Variants of an antibody Fv against HpxZ

Target, the oxalurate catabolism protein HpxZ: MLPDDVNQADVLADVTAAFYRYEKALTGNDVAVLDELFWHDEKTVRYGAGENLYGIEEIRAFRLARPSAGLDRALRNTVITTYGHDMAVASTEFTRTGSTKIGRQMQTWVKMPEGWRIVAAHVSLMSE

Starting Fv: VH: QVQLQQSGPRLVRPSQTLSLTCAISGDASPGGILAYSWIRQSPSRGLEWLGRTLPFKRPLNDYAVSVKSRITVNPDTSRNQFTLQLNSVTPEDTALYYCARIDFLLVGNKRVERIYWGQGTLVTVSS VL: QSALTQPASVSGSPGQSITISCTGTSSDVGILNAVNWYQQHPDKAPKVLLYENSKRPSGVSSRFSGSKSGNTASLTISGLQAEDQADYHCSSLVFSDEYVFGGGTKLTVL

Predicted complex (target, then binder):
């Protein structure tokens, strides 16, 4: 991949739309959209603040076991970078009502035949 | 249809390990996600949640802070059961112990929870 | 020393409505907390009446309803019946991913 292929305008716009579609689904607990936007494969990985999830089945299971309360958050310092036409990394910080910790989230997005999908995600918390 | 049957000792000596087993019959995977939990009940403390496991390939465990250093909850999917181990017991661990299975289901894009309880095992910790 | 406060007892006559409260701190019973309610008859395991503040499992009568306002969750039983005489417990999922329970409420049907 060549440097000129970084952040091509139309690719960046598409991934940005997918990223915020995910954020809206997360804060609204739209389980169907959250499931759609993760790659449905055993190779998909999500490391959460307190758990490690291997494959879409564990990711789906954990999401379903989580109650709908406590999902509001505010994003800051969001950075989205695209590499060619089919790969991106989206990174953000977040805060939640009722917590003094700062969350950090990194997602790897890949353009699959069905659209842009998260293939890896990592969430961590740090003290302010 | 899902039924939980508990087994294990009713008397345990102080400083020993309390071990209980919860055997599950019926449909173990009703198209949803499972969690296995232990709860205990005593006159002085009422109901007290001890911990849970999600029986993934690498189980996900959450334990109550009060027992976190002494507790293990283990799924045993080959025997369709799960266990509680509570180390270094004292008389304060005397209680009626319940196992529970929680099924998390998606019905029409809404989360639904179902919980099934074992019959309870009264465990006394005494010399 | 329960994390959540419930009245020790309540009573009502058949056909009446009664309400059982469950109060905690803003971190235990607040906007972000999912509260469950359980019914327990003598010598039996608890049965879930409500989860996530107000959701009823399949098979639970619509006479049982729940709400949450401020830092107080409430279970309301309408059309009180003799078989409703039992202990009632609340629980909350708190920020540390633990469940905490109230001390329980004994309902007497007069």
């Amino acid at each position: 991949m060549l440097p000129d292929d970084v952040n091509q305008a139309d690719v960046l716009a598409d991934v940005t739309a997918a990223f915020y579609r995910y954020e809206k689904a997360l804060t609204g607990n739209d389980v169907a959209v959250l499931d759609e936007l993760f790659w449905h494969d055993e190779k998909t990985v999500r490391y959460g603040a307190g758990e490690n999830l291997y494959g879409i089945e564990e990711i789906r299971a954990f999401r379903l076991a989580r109650p709908s309360a406590g999902l509001d958050r505010a994003l800051r310092n969001t950075v989205i970078t695209t590499y060619g036409h089919d790969m991106a990394v989206a990174s953000t910080e977040f805060t939640r009502t009722g917590s003094t910790k700062i969350g950090r989230q990194m997602q790897t997005w890949v353009k699959m035949p069905e659209g842009w999908r998260i293939v890896a995600a990592h969430v961590s918390l740090m003290s302010e | 249809q899902v039924q939980l049957q508990q087994s294990g000792p009713r008397l345990v000596r102080p400083s020993q390990t309390l071990s209980l087993t919860c055997a599950i019959s019926g449909d173990a995977s009703p198209g949803g996600i499972l969690a296995y939990s232990w709860i205990r009940q005593s006159p002085s403390r009422g109901l007290e949640w001890l911990g849970r496991t999600l029986p993934f390939k690498r189980p996900l465990n959450d334990y109550a802070v009060s027992v976190k250093s002494r507790i293990t909850v283990n799924p045993d999917t080959s025997r369709n059961q799960f266990t509680l181990q509570l180390n270094s017991v004292t008389p304060e661990d005397t209680a009626l112990y319940y196992c529970a299975r929680i099924d998390f289901l998606l019905v029409g894009n809404k989360r639904v929870e179902r919980i099934y309880w074992g019959q309870g095992t009264l465990v006394t910790v005494s010399s | 020393q329960s994390a959540l406060t419930q009245p020790a007892s309540v009573s009502g006559s058949p056909g009446q409505s009664i309400t059982i409260s469950c109060t905690g701190t803003s971190s235990d019973v607040g906007i972000l907390n999912a509260v469950n309610w359980y019914q327990q008859h003598p010598d039996k395991a608890p049965k879930v009446l409500l989860y996530e503040n107000s959701k009823r499992p399949s098979g639970v009568s619509s006479r049982f309803s729940g709400s949450k306002s401020g830092n107080t969750a409430s279970l309301t039983i309408s059309g009180l019946q003799a078989e409703d005489q039992a202990d009632y417990h609340c629980s909350s999922l708190v920020f540390s991913d633990e469940y905490v329970f109230g001390g329980g409420t004994k309902l007497t049907v007069l």

Numbering runs sequentially along each chain and follows no antibody scheme. Every structure here is predicted, and every binding outcome is computed from those structures rather than measured.

The site centers on a target helix bearing Glu58, Ala61, Phe62, Leu64 and Ala65, and the following loop, Arg66 to Leu71. Target residues Gly50 to Tyr54 and the loops around Asp30 and Arg96 to Lys101 flank it. At the start, the heavy chain covers the helix and the light chain meets the loop around target Pro67.

Step 1 is heavy-chain Phe104→Arg / light-chain Phe95→Val. Here is what the pair does: it sharply lowers predicted affinity. In CDR-H3, heavy-chain Phe104 rests on target Leu64 and Ala65, while light-chain Phe95 has no consistent partner. The variant cannot be placed reliably, but a charged arginine plausibly suits that nonpolar patch poorly. The starting design stays.

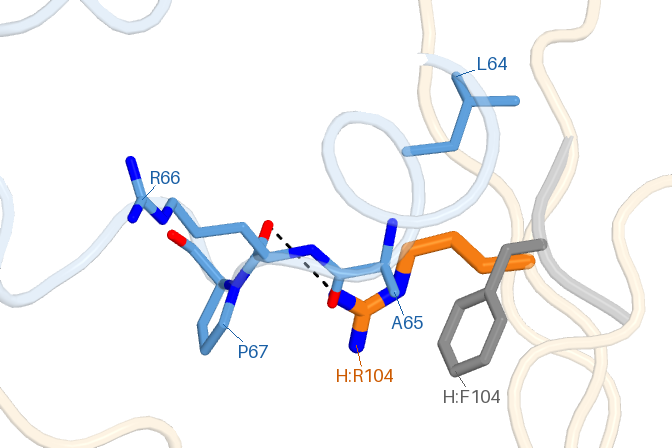
Heavy-chain Phe104→Arg beside target Leu64 to Pro67, with the old side chain gray, the new one orange and target residues blue. The close-ups each come from a single predicted structure, whose polar contacts are dashed; a bond that most other predictions lack is treated as absent in the text.

Step 2, heavy-chain Phe56→His / Leu105→Val / Arg111→Tyr, is predicted to be very detrimental relative to the best design so far. Heavy-chain Arg111 lies against target Leu64 and Arg66 and hydrogen-bonds to their backbone, an arrangement tyrosine is unlikely to reproduce. Heavy-chain Phe56 covers target Glu58 and Ala61, and heavy-chain Leu105 only grazes target Leu64. The new binding mode is uncertain, no single edit can be blamed, and all are dropped.

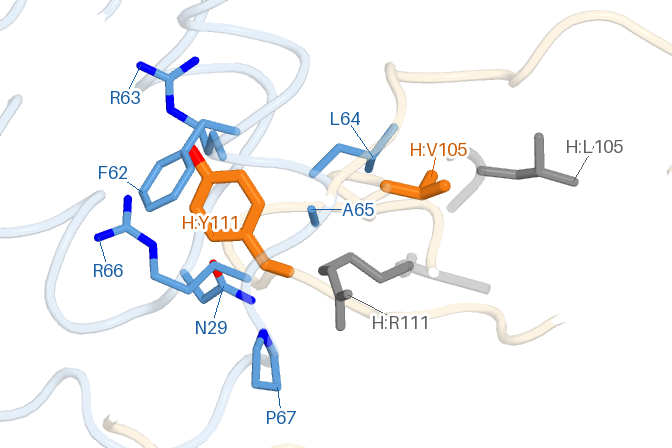
Heavy-chain Arg111→Tyr / Leu105→Val, laid onto the earlier pose near target Phe62 to Pro67.

Step 3 is heavy-chain Leu105→Ile / Asn109→Tyr with light-chain Phe95→Ser. In a word, the prediction is neutral. Heavy-chain Leu105 and Asn109 give up only faint contacts, the latter with target Asp30, Val31 and Ala32, and none of the new side chains engages the target steadily. Little seems to be at stake, and the edits are not kept.

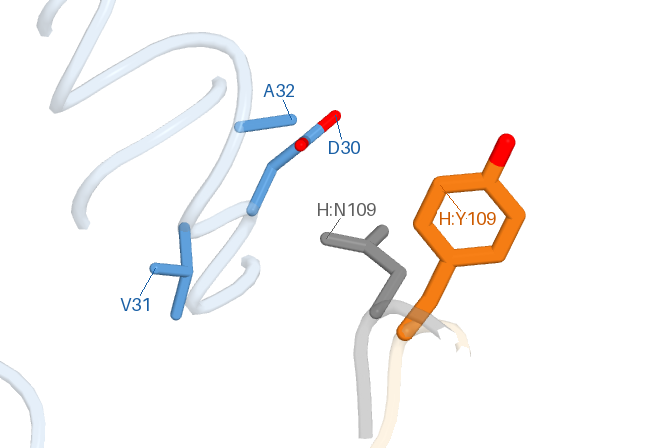
Heavy-chain Asn109→Tyr near target Asp30, Val31 and Ala32.

In step 4, when heavy-chain Leu105→Ile is modeled alone, the complex is essentially unaffected. Both isomers just brush target Leu64, as befits a peripheral position. Heavy-chain Ile33 picks up a contact with target Ala65 to no evident benefit, so the starting design remains the reference.

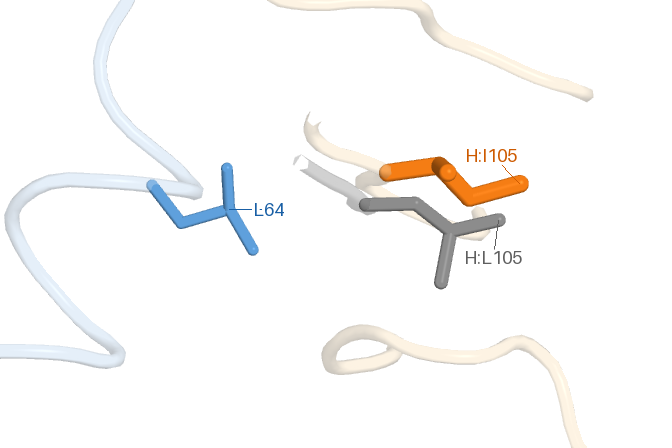
Heavy-chain Leu105→Ile next to target Leu64.

Step 5, heavy-chain Ile33→Trp / Phe56→Asn / Arg111→Lys, makes predicted binding weaker and is set aside. Heavy-chain Ile33, in CDR-H1, fits against target Ala61 and Leu64, where tryptophan may be too large. Asparagine offers the helix less nonpolar surface than phenylalanine, and lysine keeps arginine's charge without its broad hydrogen-bonding group. These remain inferences, since the variant has no dependable placement.

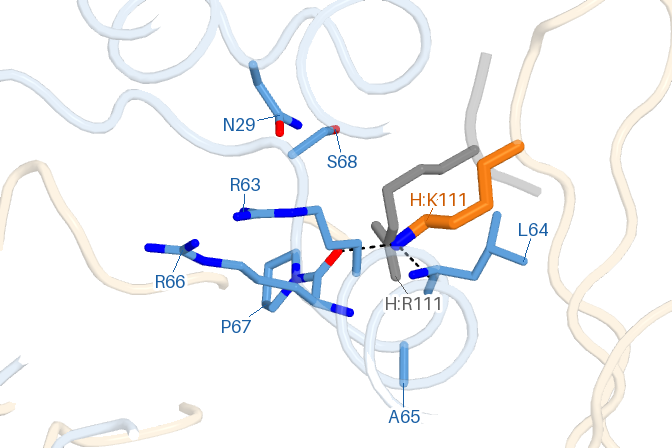
Heavy-chain Arg111→Lys beside target Arg63 to Ser68.

Step 6 is heavy-chain Leu54→Trp / Phe104→Met with light-chain Glu52→Tyr. Its effect is a steep fall in predicted affinity. Light-chain Glu52, in CDR-L2, touches target Pro67 and hydrogen-bonds to target Ser68, while heavy-chain Leu54 skims target Ala65. The model settles on no clear arrangement. Added bulk at either position could be responsible, as could losing the ring of heavy-chain Phe104. Nothing is kept.

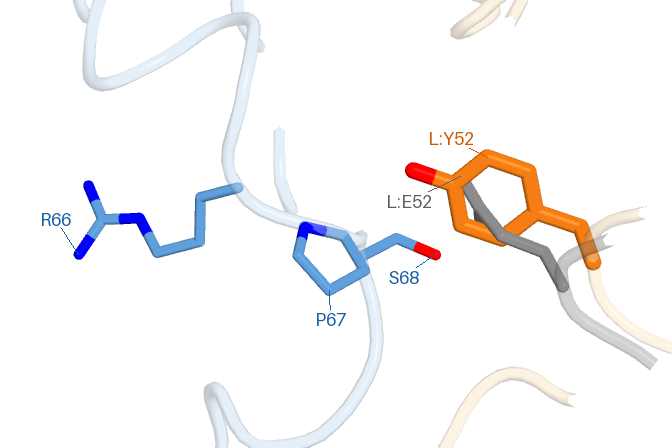
Light-chain Glu52→Tyr, laid onto the earlier pose beside target Arg66, Pro67 and Ser68.

Step 7 is heavy-chain Ile33→Trp / Phe104→Val. In short, the computed result is far worse. Both original residues press on the target's Ala61, Leu64 and Ala65 patch. Enlarging one and shrinking the other probably spoils their joint fit, though the variant's geometry is too uncertain to confirm this. The pair is discarded.

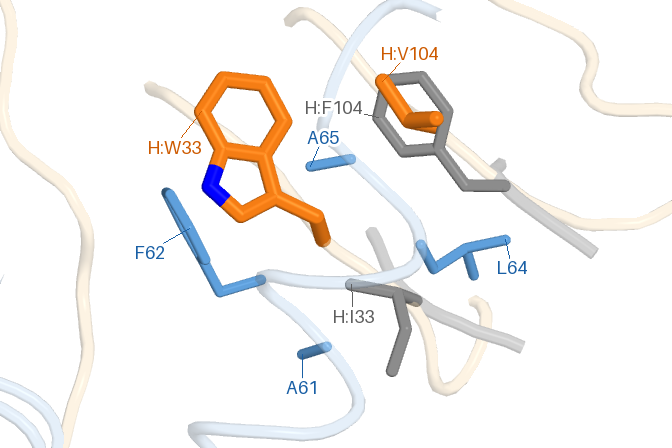
Heavy-chain Phe104→Val / Ile33→Trp by target Ala61, Phe62, Leu64 and Ala65.

In step 8, when heavy-chain Lys57→Phe / Leu60→Pro / Arg111→Ser is modeled, the complex is greatly destabilized. In CDR-H2, heavy-chain Lys57 scarcely reaches target Glu58, and heavy-chain Leu60 sits on target Glu51 and Phe62. No trustworthy new contacts emerge. Proline may distort that loop, and serine is probably too short to replace arginine's bonds to the target backbone. The starting design stands.

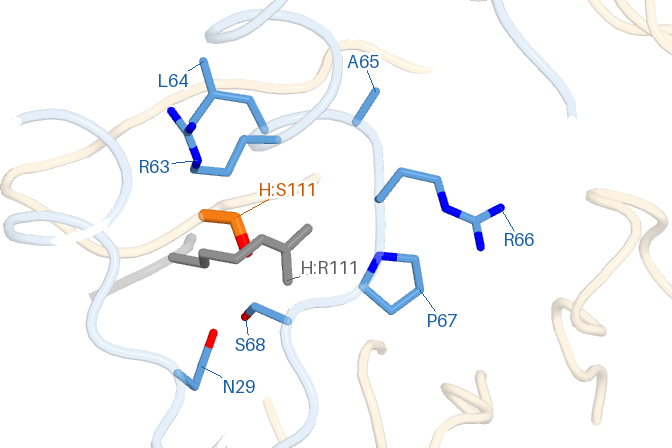
Heavy-chain Arg111→Ser beside target Arg63 to Ser68.

Step 9, heavy-chain Phe56→Trp / light-chain Ile31→Thr, leaves predicted binding about the same. The larger ring stays on target Glu58 but trades target Ala61 for Glu57, and the threonine lightly touches target Ala69, Gly70 and Thr97. Heavy-chain Arg58 gains a salt bridge to target Glu58. Gains and losses may cancel, and neither edit is retained.

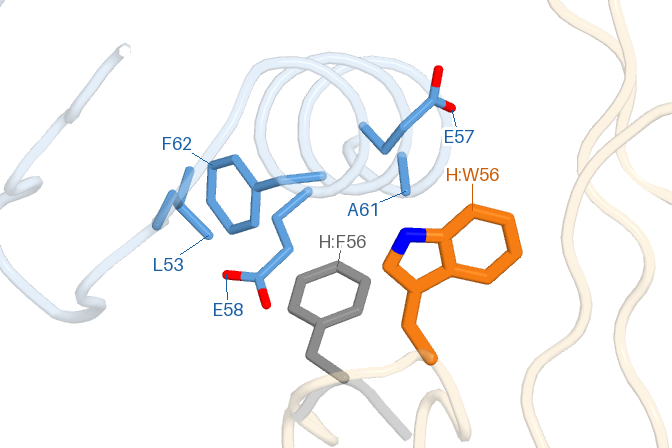
Heavy-chain Phe56→Trp among target Leu53, Glu57, Glu58, Ala61 and Phe62.

Step 10, light-chain Phe95→Asp, is predicted to be beneficial and gives the new best design so far. Neither residue at this CDR-L3 position holds a steady contact, so contacts do not explain the gain. Longer-range attraction to target arginines is one possibility. That would fit the absence of a gain with uncharged valine or serine, although both came with other edits.

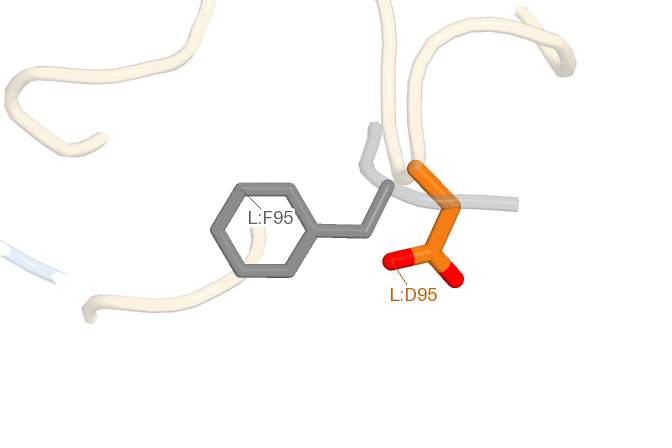
Light-chain Phe95→Asp, with the old binder laid onto the new pose and no target residue close enough to draw.

Step 11 is light-chain Ile31→Phe / Asn33→Gln. The prediction, in a word, is neutral. In CDR-L1, light-chain Ile31 now lies against target Thr97, and phenylalanine extends this to target Gly98. The glutamine loses a marginal contact with target Ala69, however, and light-chain Leu93 comes off target Pro67. This looks like an even exchange and is not carried forward.

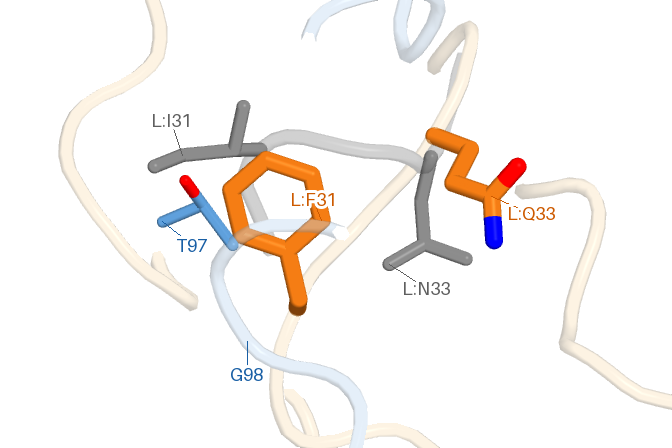
Light-chain Ile31→Phe / Asn33→Gln near target Thr97 and Gly98, with the old binder laid onto the new pose.

In step 12, when heavy-chain Phe56→Leu is modeled with light-chain Gly30→Asp / Asp97→Asn, the complex is greatly stabilized, and all three edits are kept. Leucine preserves the contacts with target Glu58 and Ala61, and light-chain Asp30 just reaches target Ser99. Where light-chain Asp97 had no regular partner, asparagine hydrogen-bonds to target Glu51 and the backbone of target Gly50, and leans on target Phe62. Replacing an acid with a neutral hydrogen-bond donor plausibly relieves repulsion from that glutamate.

The binder also shifts. Heavy-chain Arg58 gains a hydrogen bond to the backbone of target Asn52 and a salt bridge to target Glu58, while heavy-chain Leu60 moves from target Glu51 and Phe62 to Leu53. The gain cannot be assigned to any one edit.

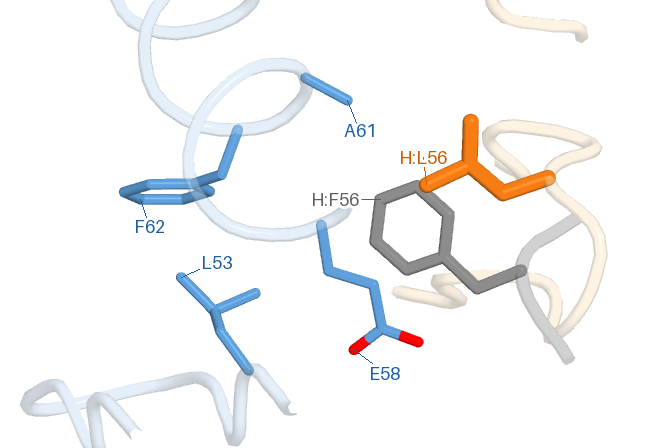
Heavy-chain Phe56→Leu among target Leu53, Glu58, Ala61 and Phe62.

Step 13, heavy-chain Leu60→Asn, makes predicted binding weaker and is rejected. Leucine nestles against target Leu53, which the polar asparagine hardly touches, suggesting that this spot needs nonpolar surface. Light-chain Asn97 also leaves target Phe62, and light-chain Asn33 loses a backbone hydrogen bond with target Gly70. New contacts elsewhere, including a hydrogen bond from light-chain Asp30 to target Ser99, apparently do not compensate.

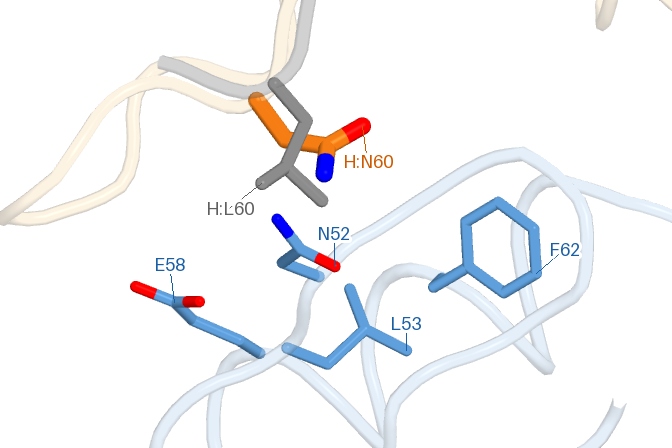
Heavy-chain Leu60→Asn near target Asn52, Leu53, Glu58 and Phe62.

Step 14 is heavy-chain Leu54→Ile / light-chain Val94→Thr. Here is what these edits do: they raise predicted affinity, and both are kept. Heavy-chain Leu54 grazes target Ala61 and Ala65, isoleucine only the latter, and light-chain position 94 has no lasting contact either way. The effect may be indirect: light-chain Asp95 gains a salt bridge to target Arg66, although the hydrogen bonds from light-chain Asn33 to target Gly70 and from light-chain Glu52 to target Ser68 disappear.

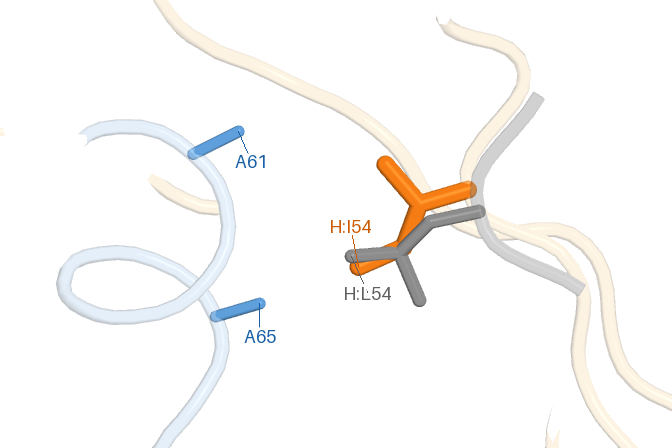
Heavy-chain Leu54→Ile beside target Ala61 and Ala65.

The best design overall carries heavy-chain Leu54→Ile / Phe56→Leu and light-chain Gly30→Asp / Val94→Thr / Phe95→Asp / Asp97→Asn. It is predicted to bind far better than the start, with a confidently modeled interface.

Its sequence: VH: QVQLQQSGPRLVRPSQTLSLTCAISGDASPGGILAYSWIRQSPSRGLEWLGRTIPLKRPLNDYAVSVKSRITVNPDTSRNQFTLQLNSVTPEDTALYYCARIDFLLVGNKRVERIYWGQGTLVTVSS VL: QSALTQPASVSGSPGQSITISCTGTSSDVDILNAVNWYQQHPDKAPKVLLYENSKRPSGVSSRFSGSKSGNTASLTISGLQAEDQADYHCSSLTDSNEYVFGGGTKLTVL

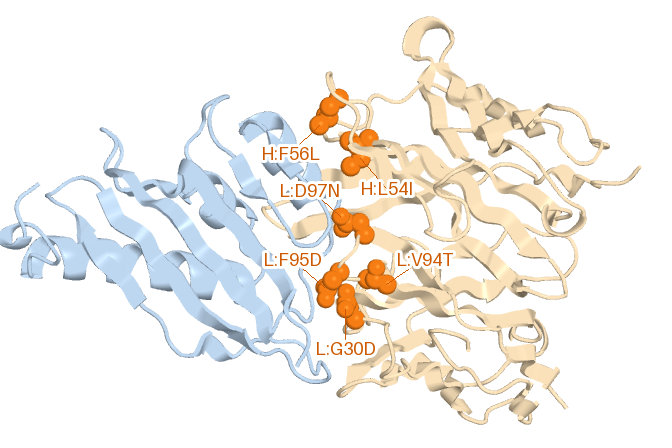
The whole final complex, with the target pale blue, the binder pale orange and side chains that differ from the start as orange spheres.

The predictions favor a nonpolar core over target Ala61, Leu64 and Ala65, formed by heavy-chain Ile33, Phe104 and Leu106, with heavy-chain Arg111 bonding to the backbone of target Leu64. Nearby, they favor hydrophobic side chains at heavy-chain positions 56 and 60, with leucine serving at both, and heavy-chain Arg58 paired with target Glu58. Light-chain Ala34, Glu52 and Leu93 surround target Pro67.

Around that core, the favored design matches the target's polarity. Light-chain Asp95 forms salt bridges with target Arg66 and Arg96, light-chain Asp30 pairs with target Lys101, and neutral light-chain Asn97 faces target Gly50 and Glu51. Heavy-chain position 105 and light-chain position 31 tolerate some variation. The predictions argue against a small polar residue at heavy-chain position 60. They also disfavor replacing heavy-chain Ile33, Phe104 or Arg111, though that evidence comes only from combined edits.